# Side-chain substitutions in a minibinder against Legionella ribonuclease 3

The binder covers a mostly helical surface on the RNase III domain of ribonuclease 3 from Legionella pneumophila. Leucines, isoleucines, aromatic rings and a methionine form a long nonpolar stretch there, with acidic and basic side chains alongside. The binder, 65 residues long, lays two helices across it.

Target sequence: LERLCRRLNYHFNNIAYLKQALTHCSAGSDNYERFEFLGDSILSFVIANELFNRFPLHSEGQLSRLRSFLVKGEMLAEIAREIGLGDYLFLGQGELRSGGFRRTSILADALEAILAAIYLDGG

Starting binder sequence: DDMDMLARLRKETSELWDIVEPIVDRMDGENDEKLKQEARYYVLRLLMVIFFEWIVIHKIKKDNQ

In silico complex, binder last:
């Protein structure tokens, strides 16, 4: 996990947050699903804030279109792939055999959960 | 250092927005695979830079507590 933290440029005070963000529901009850829920909101706010400040003359419709285009599961999964996130996932045996470490939905969800983990670790 | 990193990320974000916004506008009327791939590349880079910018901001906030 130390290598992943270096890839993120973030060191956790409580590494349990990162471990939970990396745990698929097939691998445990303390998994990333609640973190993903929080992380989705964090990501939405971050992108909306960026758009709001960068494009003060754009209408709400123009801002919504740009946000929609940026925030897609396939984009999140590609970011996860760029940082090698699949290598660090905790997957149940069946999920691992089916290639869950490559699955777009799992990678995207885990990336959102990492945002929540960083947020919770930092207060 | 983290402040130098943040400054670089903000500059890169600004440059990427200048590329992405016009491309997204053109894509609404076009079904061109080359344009879609170009758009995906720059959107991916932009989203990555925003992601790491947010992480650096939170690292700085944590270090200042």
């Amino acid at each position: 996990l130390e290598r992943l933290c270096r890839r993120l440029n973030y060191h956790f005070n409580n590494i349990a947050y990162l471990k939970q963000a990396l745990t698929h529901c097939s691998a445990g009850s303390d998994n990333y699903e609640r973190f993903e829920f929080l992380g989705d909101s964090i990501l939405s706010f971050v992108i909306a804030n960026e758009l709001f400040n960068r494009f003060p003359l754009h209408s709400e419709g123009q801002l919504s279109r740009l946000r929609s285009f940026l925030v897609k599961g396939e984009m999140l999964a590609e970011i996860a792939r760029e940082i090698g996130l699949g290598d660090y996932l905790f997957l149940g045996q069946g999920e691992l055999r089916s290639g869950g470490f490559r699955r777009t939905s799992i990678l995207a969800d885990a990336l959102e959960a990492i945002l929540a983990a960083i947020y919770l670790d930092g207060g | 250092d983290d402040m130098d990193m943040l400054a670089r990320l903000r500059k890169e974000t600004s440059e990427l927005w200048d590329i992405v916004e016009p491309i997204v506008d053109r894509m609404d009327g076009e079904n061109d695979e080359k344009l879609k791939q170009e758009a995906r590349y720059y959107v991916l880079r932009l989203l990555m830079v925003i992601f790491f910018e947010w992480i650096v901001i939170h690292k700085i906030k944590k270090d200042n507590q």

All structures and changes in binding described here are computed predictions, not experimental observations. Each round makes one or two substitutions in the running best, initially the starting binder, and these are carried forward only if the modelled interface improves.

Round 1. Trp17Lys in the binder's first helix is paired with Arg40Ala in its second. Trp17 hydrogen-bonds to target Glu50 and lies against Leu51, Arg54, Phe55 and Leu70, while Arg40 touches target Met75. The modelled interface deteriorates sharply. The variant cannot be placed reliably on the target, so its contacts are unknown. Putting a charge among largely nonpolar neighbours may be costly, but the loss of Arg40 could also contribute.

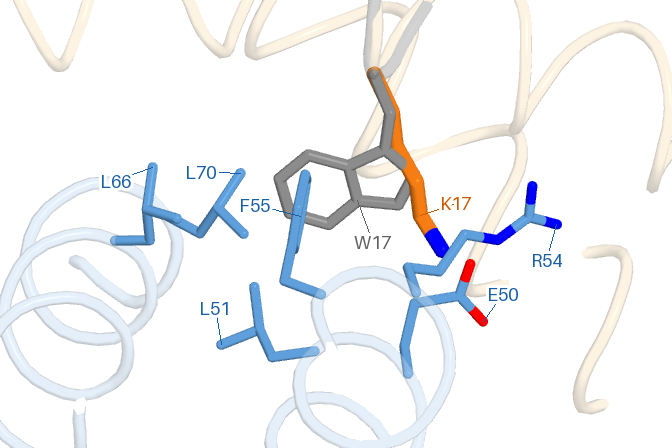
Trp17Lys, with the variant laid onto the earlier pose, showing the old side chain in gray, the new in orange, and target Glu50, Leu51, Arg54, Phe55, Leu66 and Leu70 in blue. Throughout, dashed lines are the polar contacts of just the one model drawn; the text counts only contacts that most of the models share.

Round 2. Ile55Trp enlarges a second-helix residue that rests against target Leu8, Tyr10 and Ile118. The modelled interface deteriorates. Tryptophan keeps target Tyr10 and Ile118 and reaches Gly122, but leaves Leu8, and contacts shift far along the binder. The broad ring probably fits this site less well than the compact isoleucine.

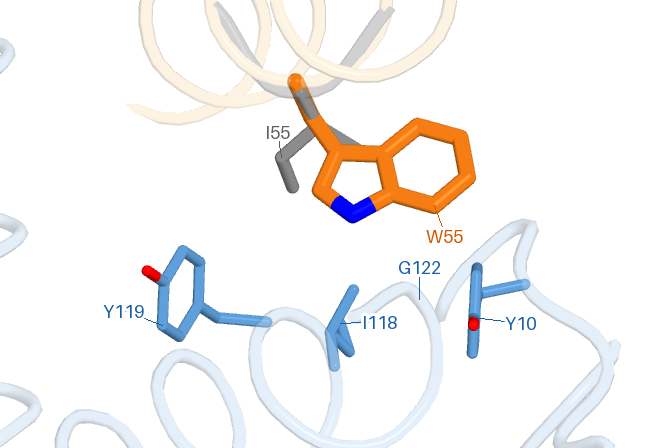
Ile55Trp near target Tyr10, Ile118, Tyr119 and Gly122, with the old binder laid onto the new pose.

Round 3. Leu44Tyr alters the middle of the second helix, where leucine contacts target Met75 and Glu78. The modelled interface is essentially unchanged, so leucine stays. Tyrosine holds target Glu78 and exchanges Met75 for Ile79, apparently an even trade of one nonpolar partner for another.

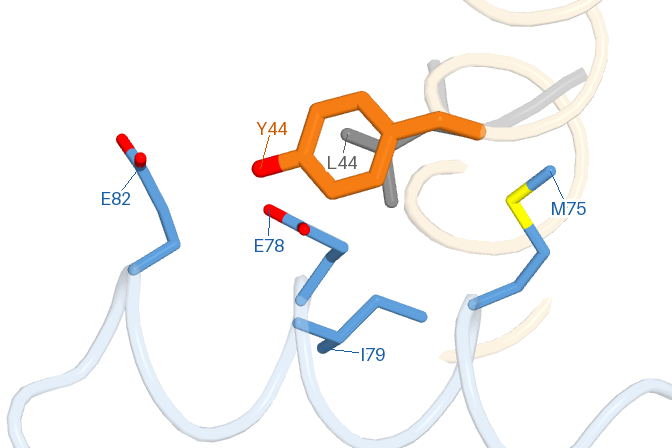
Leu44Tyr beside target Met75, Glu78, Ile79 and Glu82.

Round 4. Lys59Phe replaces a lysine late in the second helix that only grazes target Asn9 and Tyr10. A large deterioration of the modelled interface follows. The ring settles on target Gly122, while binder Ala39, Arg40 and Met48 lose contact with target Phe69, Met75 and Glu82, respectively. Accommodating the ring may displace the rest of the helix.

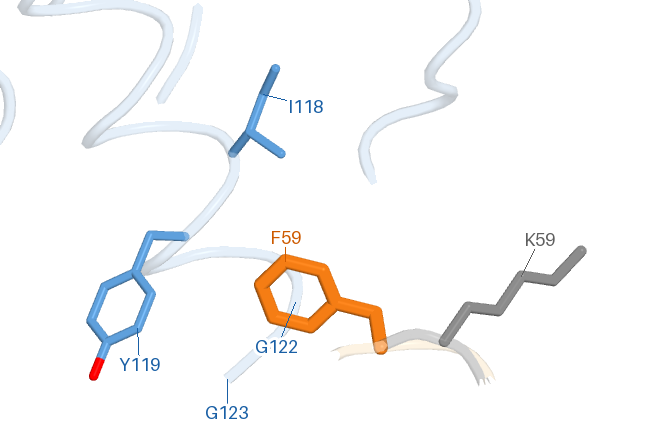
Lys59Phe near target Ile118, Tyr119, Gly122 and Gly123, with the old binder laid onto the new pose.

Round 5. Glu21Asp and Ile55Met come together. Glu21, in the first helix, touches target Phe55 and Leu66 and hydrogen-bonds to His58; Ile55 meets target Leu8, Tyr10 and Ile118. With this pair the modelled interface deteriorates. The shorter aspartate retains only target Phe55, and methionine only target Ile118. Either loss could account for the result.

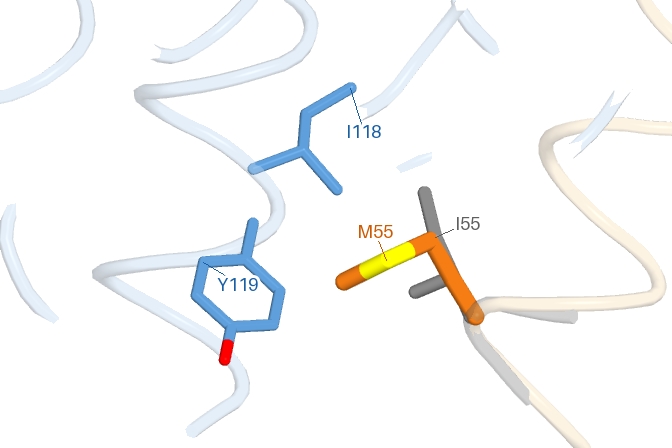
Ile55Met near target Ile118 and Tyr119, with the old binder laid onto the new pose.

Round 6. Trp17Tyr is combined with Asp28Trp, in the loop between the binder's helices. Trp17 spans target Glu50, Leu51, Arg54, Phe55 and Leu70, and Asp28 forms a salt bridge with target Arg65. The modelled interface holds level, and neither substitution is kept. Tyrosine preserves the hydrogen bond to target Glu50 but leaves both leucines, while Trp28 rests on target Gln62. A new salt bridge from binder Glu21 to target Arg54 may help offset the losses.

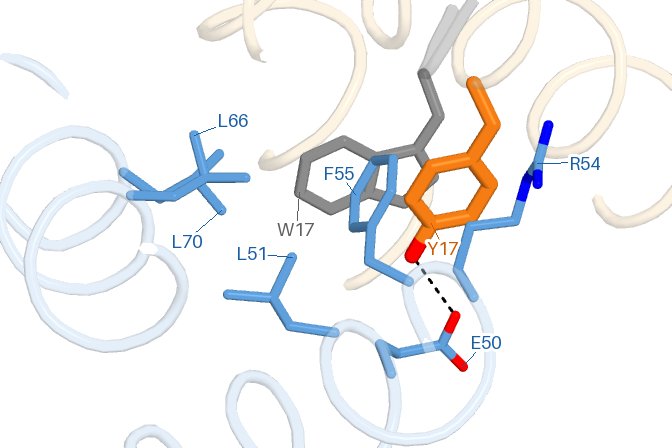
Trp17Tyr among target Glu50, Leu51, Arg54, Phe55, Leu66 and Leu70.

Round 7. Asp28Asn neutralizes the loop residue paired with target Arg65, and Ile55Leu reshapes the side chain lying on target Leu8, Tyr10 and Ile118. The modelled interface deteriorates. Asn28 finds no lasting partner, Leu55 merely brushes target Ile118, and binder Phe51 loses target Leu8 and Leu111. Moving the branch point at position 55 plausibly loosens the packing, although its effect cannot be separated from that of the lost charge.

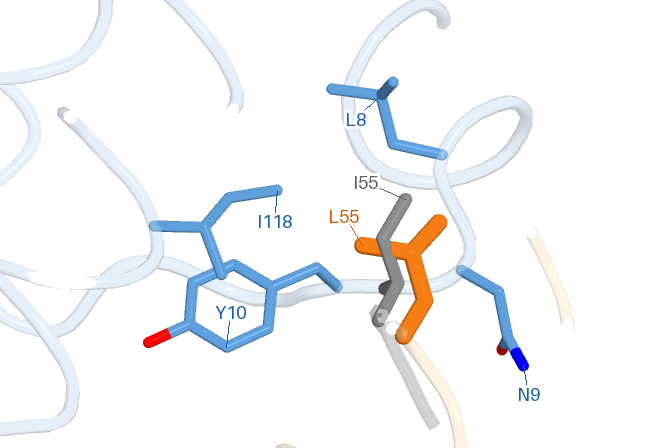
Ile55Leu beside target Leu8, Asn9, Tyr10 and Ile118.

Round 8. Ile55Val removes one carbon from the side chain contacting target Leu8, Tyr10 and Ile118. Here the modelled interface deteriorates. Valine reaches only target Tyr10, and binder Lys62 loses its hydrogen bond to that residue. Since valine branches just as isoleucine does, the comparison suggests that this site needs isoleucine's full length.

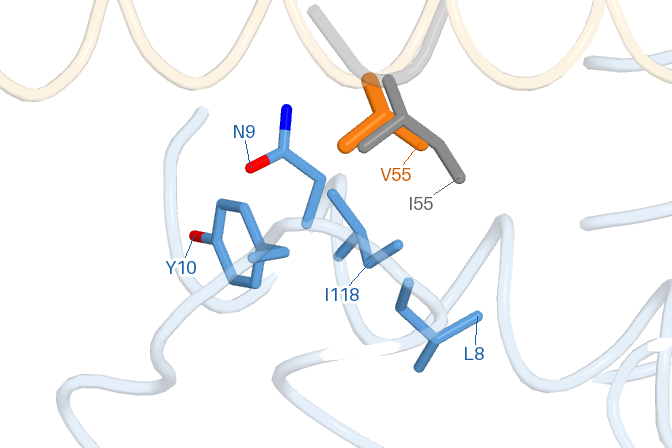
Ile55Val beside target Leu8, Asn9, Tyr10 and Ile118.

Round 9. Thr13Lys lengthens a first-helix residue that scarcely reaches target Glu50 and Arg54. The modelled interface improves, and the variant becomes the running best. Lysine lies along target Glu50 and forms a salt bridge with it, although binder Asp28 loses its bridge to target Arg65. A positive charge may be especially welcome because binder Glu53 places a second negative charge near that glutamate.

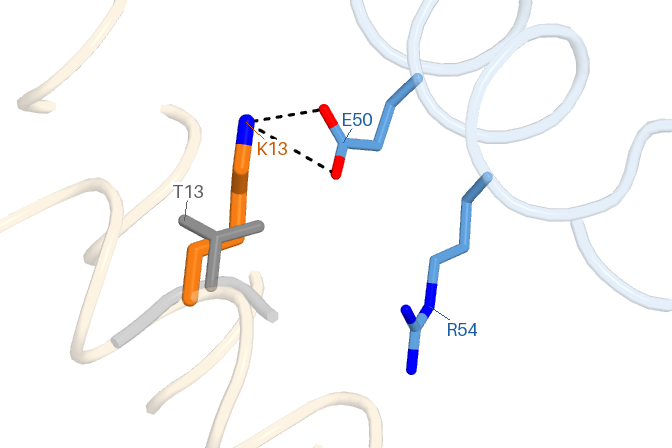
Thr13Lys with target Glu50 and Arg54.

Round 10. Trp17Phe puts a smaller ring where tryptophan hydrogen-bonds to target Glu50 and contacts Leu51, Arg54, Phe55 and Leu70. Little changes in the modelled interface overall, and tryptophan stays. Phenylalanine keeps target Leu51, Arg54 and Phe55 but cannot donate the hydrogen bond, which suggests that this bond is dispensable.

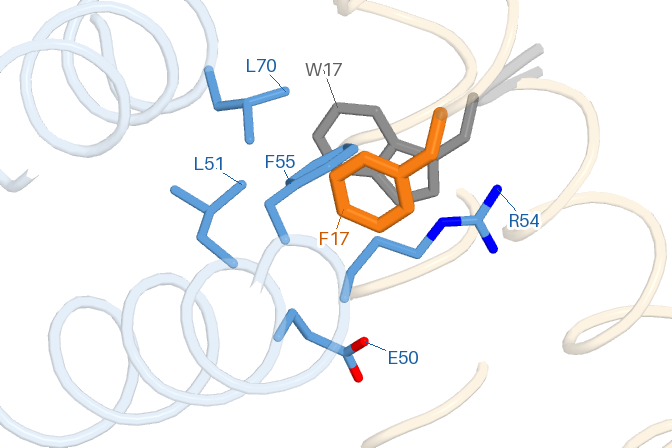
Trp17Phe among target Glu50, Leu51, Arg54, Phe55 and Leu70.

Round 11. Arg40Ile replaces a second-helix arginine now in only glancing contact with target Met75 and Glu78. The modelled interface deteriorates. Isoleucine sits against target Met75, but binder Trp17 loses packing with target Glu50 and Leu70, and binder Val24 leaves target Phe69. A long, positive side chain may suit the nearby acidic residues even without a steady salt bridge.

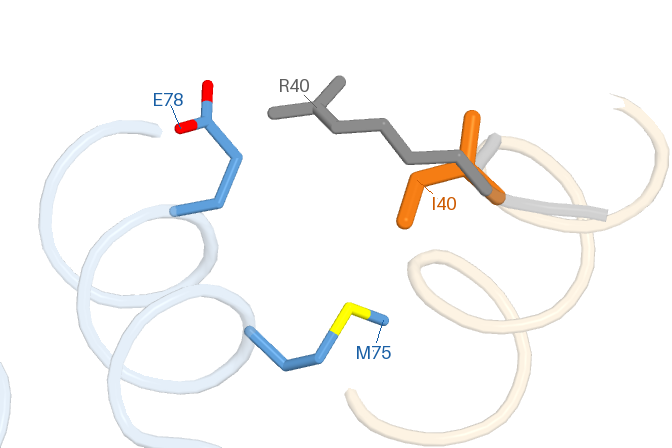
Arg40Ile with target Met75 and Glu78.

Round 12. Ser14Glu introduces an acid in the first helix, where serine lightly touches target Arg54. The modelled interface neither improves nor deteriorates, so serine remains. Glutamate forms a salt bridge with target Arg54 as binder Asp18 loses its own. The arginine appears simply to change partners.

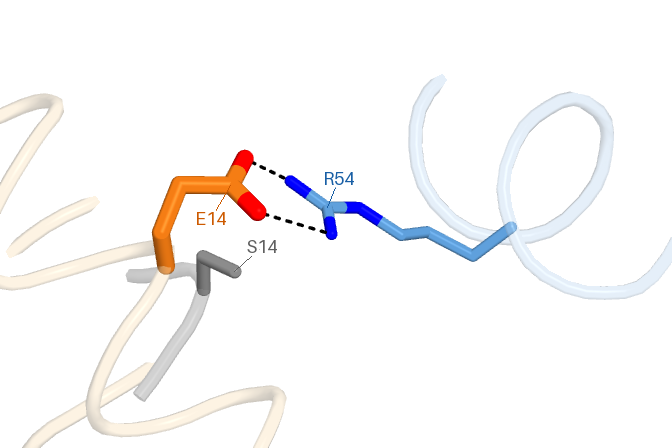
Ser14Glu with target Arg54.

Round 13. Trp17Tyr is now made alone, replacing the ring that contacts target Glu50, Leu51, Arg54, Phe55 and Leu70. The modelled interface is about as good as before, and the running best stands. Tyrosine hydrogen-bonds to target Glu50 and retains Leu51, Arg54 and Phe55. A single ring seems to cover enough of this patch.

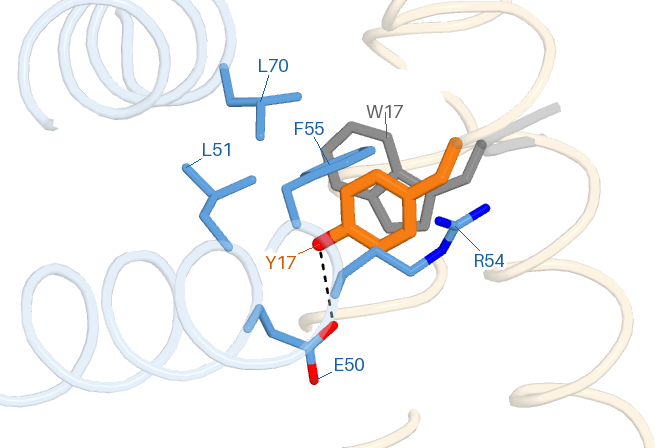
Trp17Tyr among target Glu50, Leu51, Arg54, Phe55 and Leu70.

Round 14. His58Gln changes a residue late in the binder's second helix that makes marginal contact with target Ile118 and Tyr119. The modelled interface improves, and Gln58 joins Lys13 in the running best. Glutamine packs against target Ile118, with no contact changes elsewhere. Its flexible chain probably settles onto the surface more easily than the rigid histidine ring.

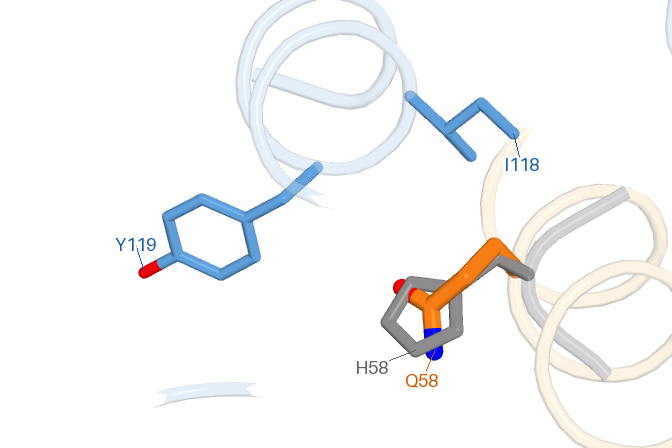
His58Gln with target Ile118 and Tyr119.

Round 15. Lys36Leu alters the early part of the second helix, where lysine rests on target Phe69 close to the positive charge of target Lys72. The result is an improved modelled interface, and Leu36 is carried forward. Leucine contacts target Leu66 as well as Phe69; among several nearby shifts, binder Asp32 gains a salt bridge with target Arg65. Relief of charge repulsion and a better nonpolar match probably both contribute.

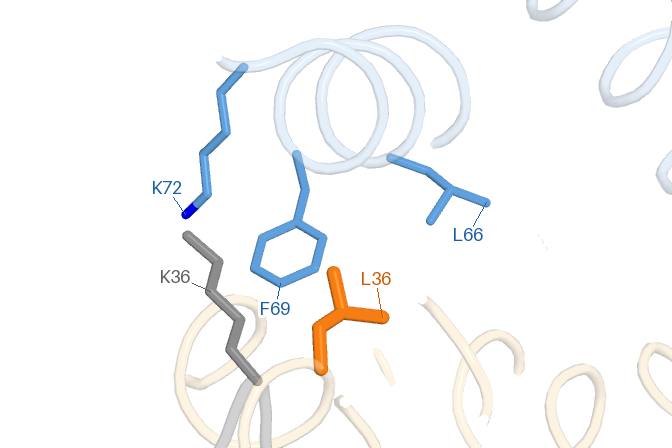
Lys36Leu beside target Leu66, Phe69 and Lys72.

Round 16. Met27Ser shortens a binder loop residue that lies against target Leu66. The modelled interface deteriorates. Serine only skims target Arg65 and Phe69, and as neighbouring contacts rearrange, binder Glu21 loses its salt bridge with target Arg54. Methionine likely anchors the loop in a way that a small polar side chain cannot.

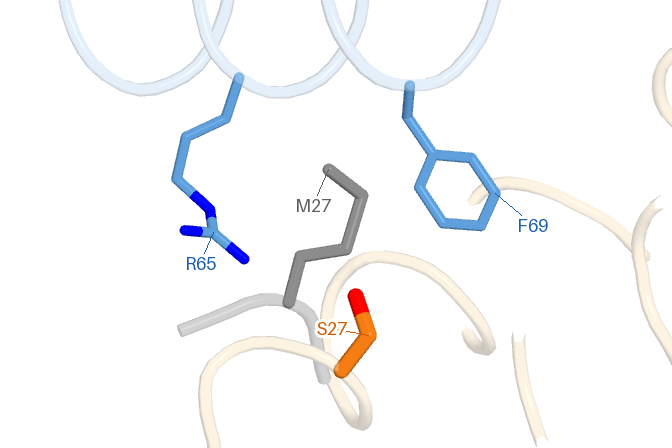
Met27Ser near target Arg65 and Phe69, with the old binder laid onto the new pose.

Round 17. Arg40Lys exchanges one basic residue for another at a position loosely touching target Phe69, Glu74, Met75 and Glu78. The modelled interface stays level, and arginine is retained. Lysine forms a salt bridge with target Glu74 and touches Met75. Set beside the isoleucine of round 11, this suggests that positive charge matters more here than any particular contact.

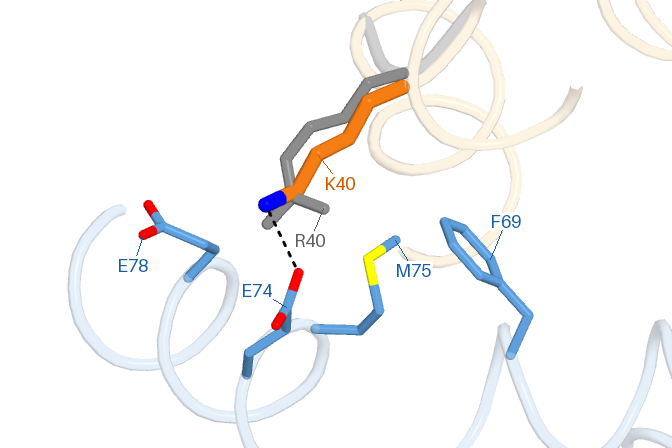
Arg40Lys beside target Phe69, Glu74, Met75 and Glu78.

Round 18. Glu21Tyr replaces a first-helix glutamate that pairs with target Arg54 and lies on Phe55. There is no appreciable change in the modelled interface, so glutamate stays. Tyrosine gives up the salt bridge and rests against target Phe55 and His58. The added ring packing may roughly repay the lost ion pair.

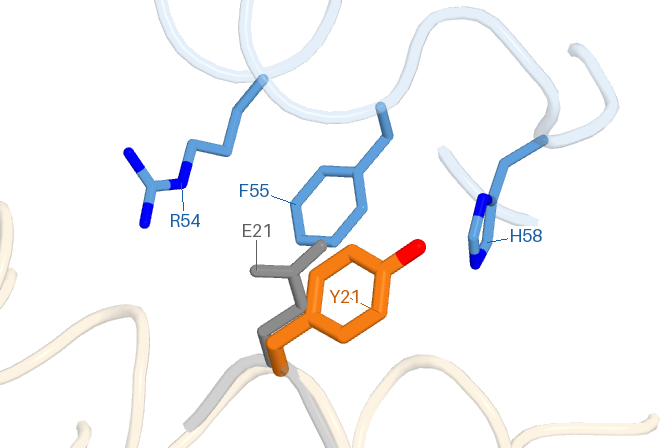
Glu21Tyr beside target Arg54, Phe55 and His58.

Round 19. Trp17Met and Met48Arg change one residue in each helix. Trp17 hydrogen-bonds to target Glu50 and touches Leu51, Arg54 and Phe55, while Met48 lies on target Ile79 and Glu82. The modelled interface improves, and both substitutions are kept. Met17 retains target Arg54 and Phe55, Arg48 forms a salt bridge with target Glu82, and binder Val24 and Met27 gain backbone hydrogen bonds to target Gln62. The new charge pair is a plausible cause, but neither substitution is tested alone.

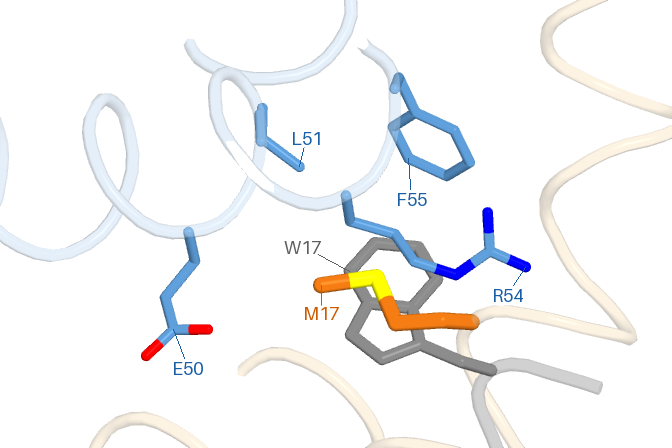
Trp17Met among target Glu50, Leu51, Arg54 and Phe55.

The round 19 variant is the best overall. It carries Thr13Lys, Trp17Met, Lys36Leu, Met48Arg and His58Gln, and its modelled interface is confidently placed and greatly improved over the start.

Final binder sequence: DDMDMLARLRKEKSELMDIVEPIVDRMDGENDEKLLQEARYYVLRLLRVIFFEWIVIQKIKKDNQ

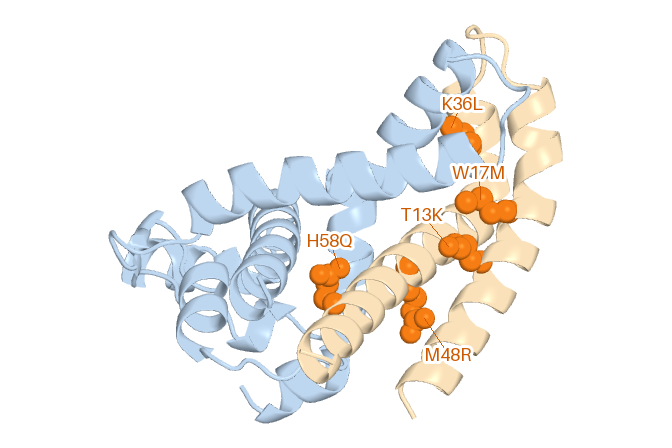
The whole final complex, with the target in pale blue, the binder in pale orange and the side chains that differ from the start as orange spheres.

Against this target, the predictions favor a nonpolar face along the binder's second helix. Val43, Leu44 and Leu47 gather around target Met75, while Ile50, Phe51 and Trp54 cover a patch that includes target Ile47, Leu111 and Leu115. Of these binder positions only 44 is varied, so the case for the others rests on contacts alone. Isoleucine is favored at binder position 55, against target Leu8, Tyr10 and Ile118, as are glutamine at 58, leucine at 36 and methionine at 27. Binder position 17 is more permissive, accepting aromatic rings or, alongside Arg48, methionine.

Around this face, the predictions favor complementary charges: binder Lys13 by target Glu50, a basic residue at 40 near target Glu74 and Glu78, and possibly Arg48 by target Glu82. Binder Asp18 and Glu21 already engage target Arg54, and another acid there brings no gain. Binder Lys62 ties the far end to target Tyr10 and Asp121.

The changes to avoid in the binder, on these predictions, are a larger or smaller side chain at 55, phenylalanine for Lys59, isoleucine at 40, serine at 27 and lysine at 36, beside target Lys72. Lysine at 17 is also suspect, although it is tested only together with Arg40Ala.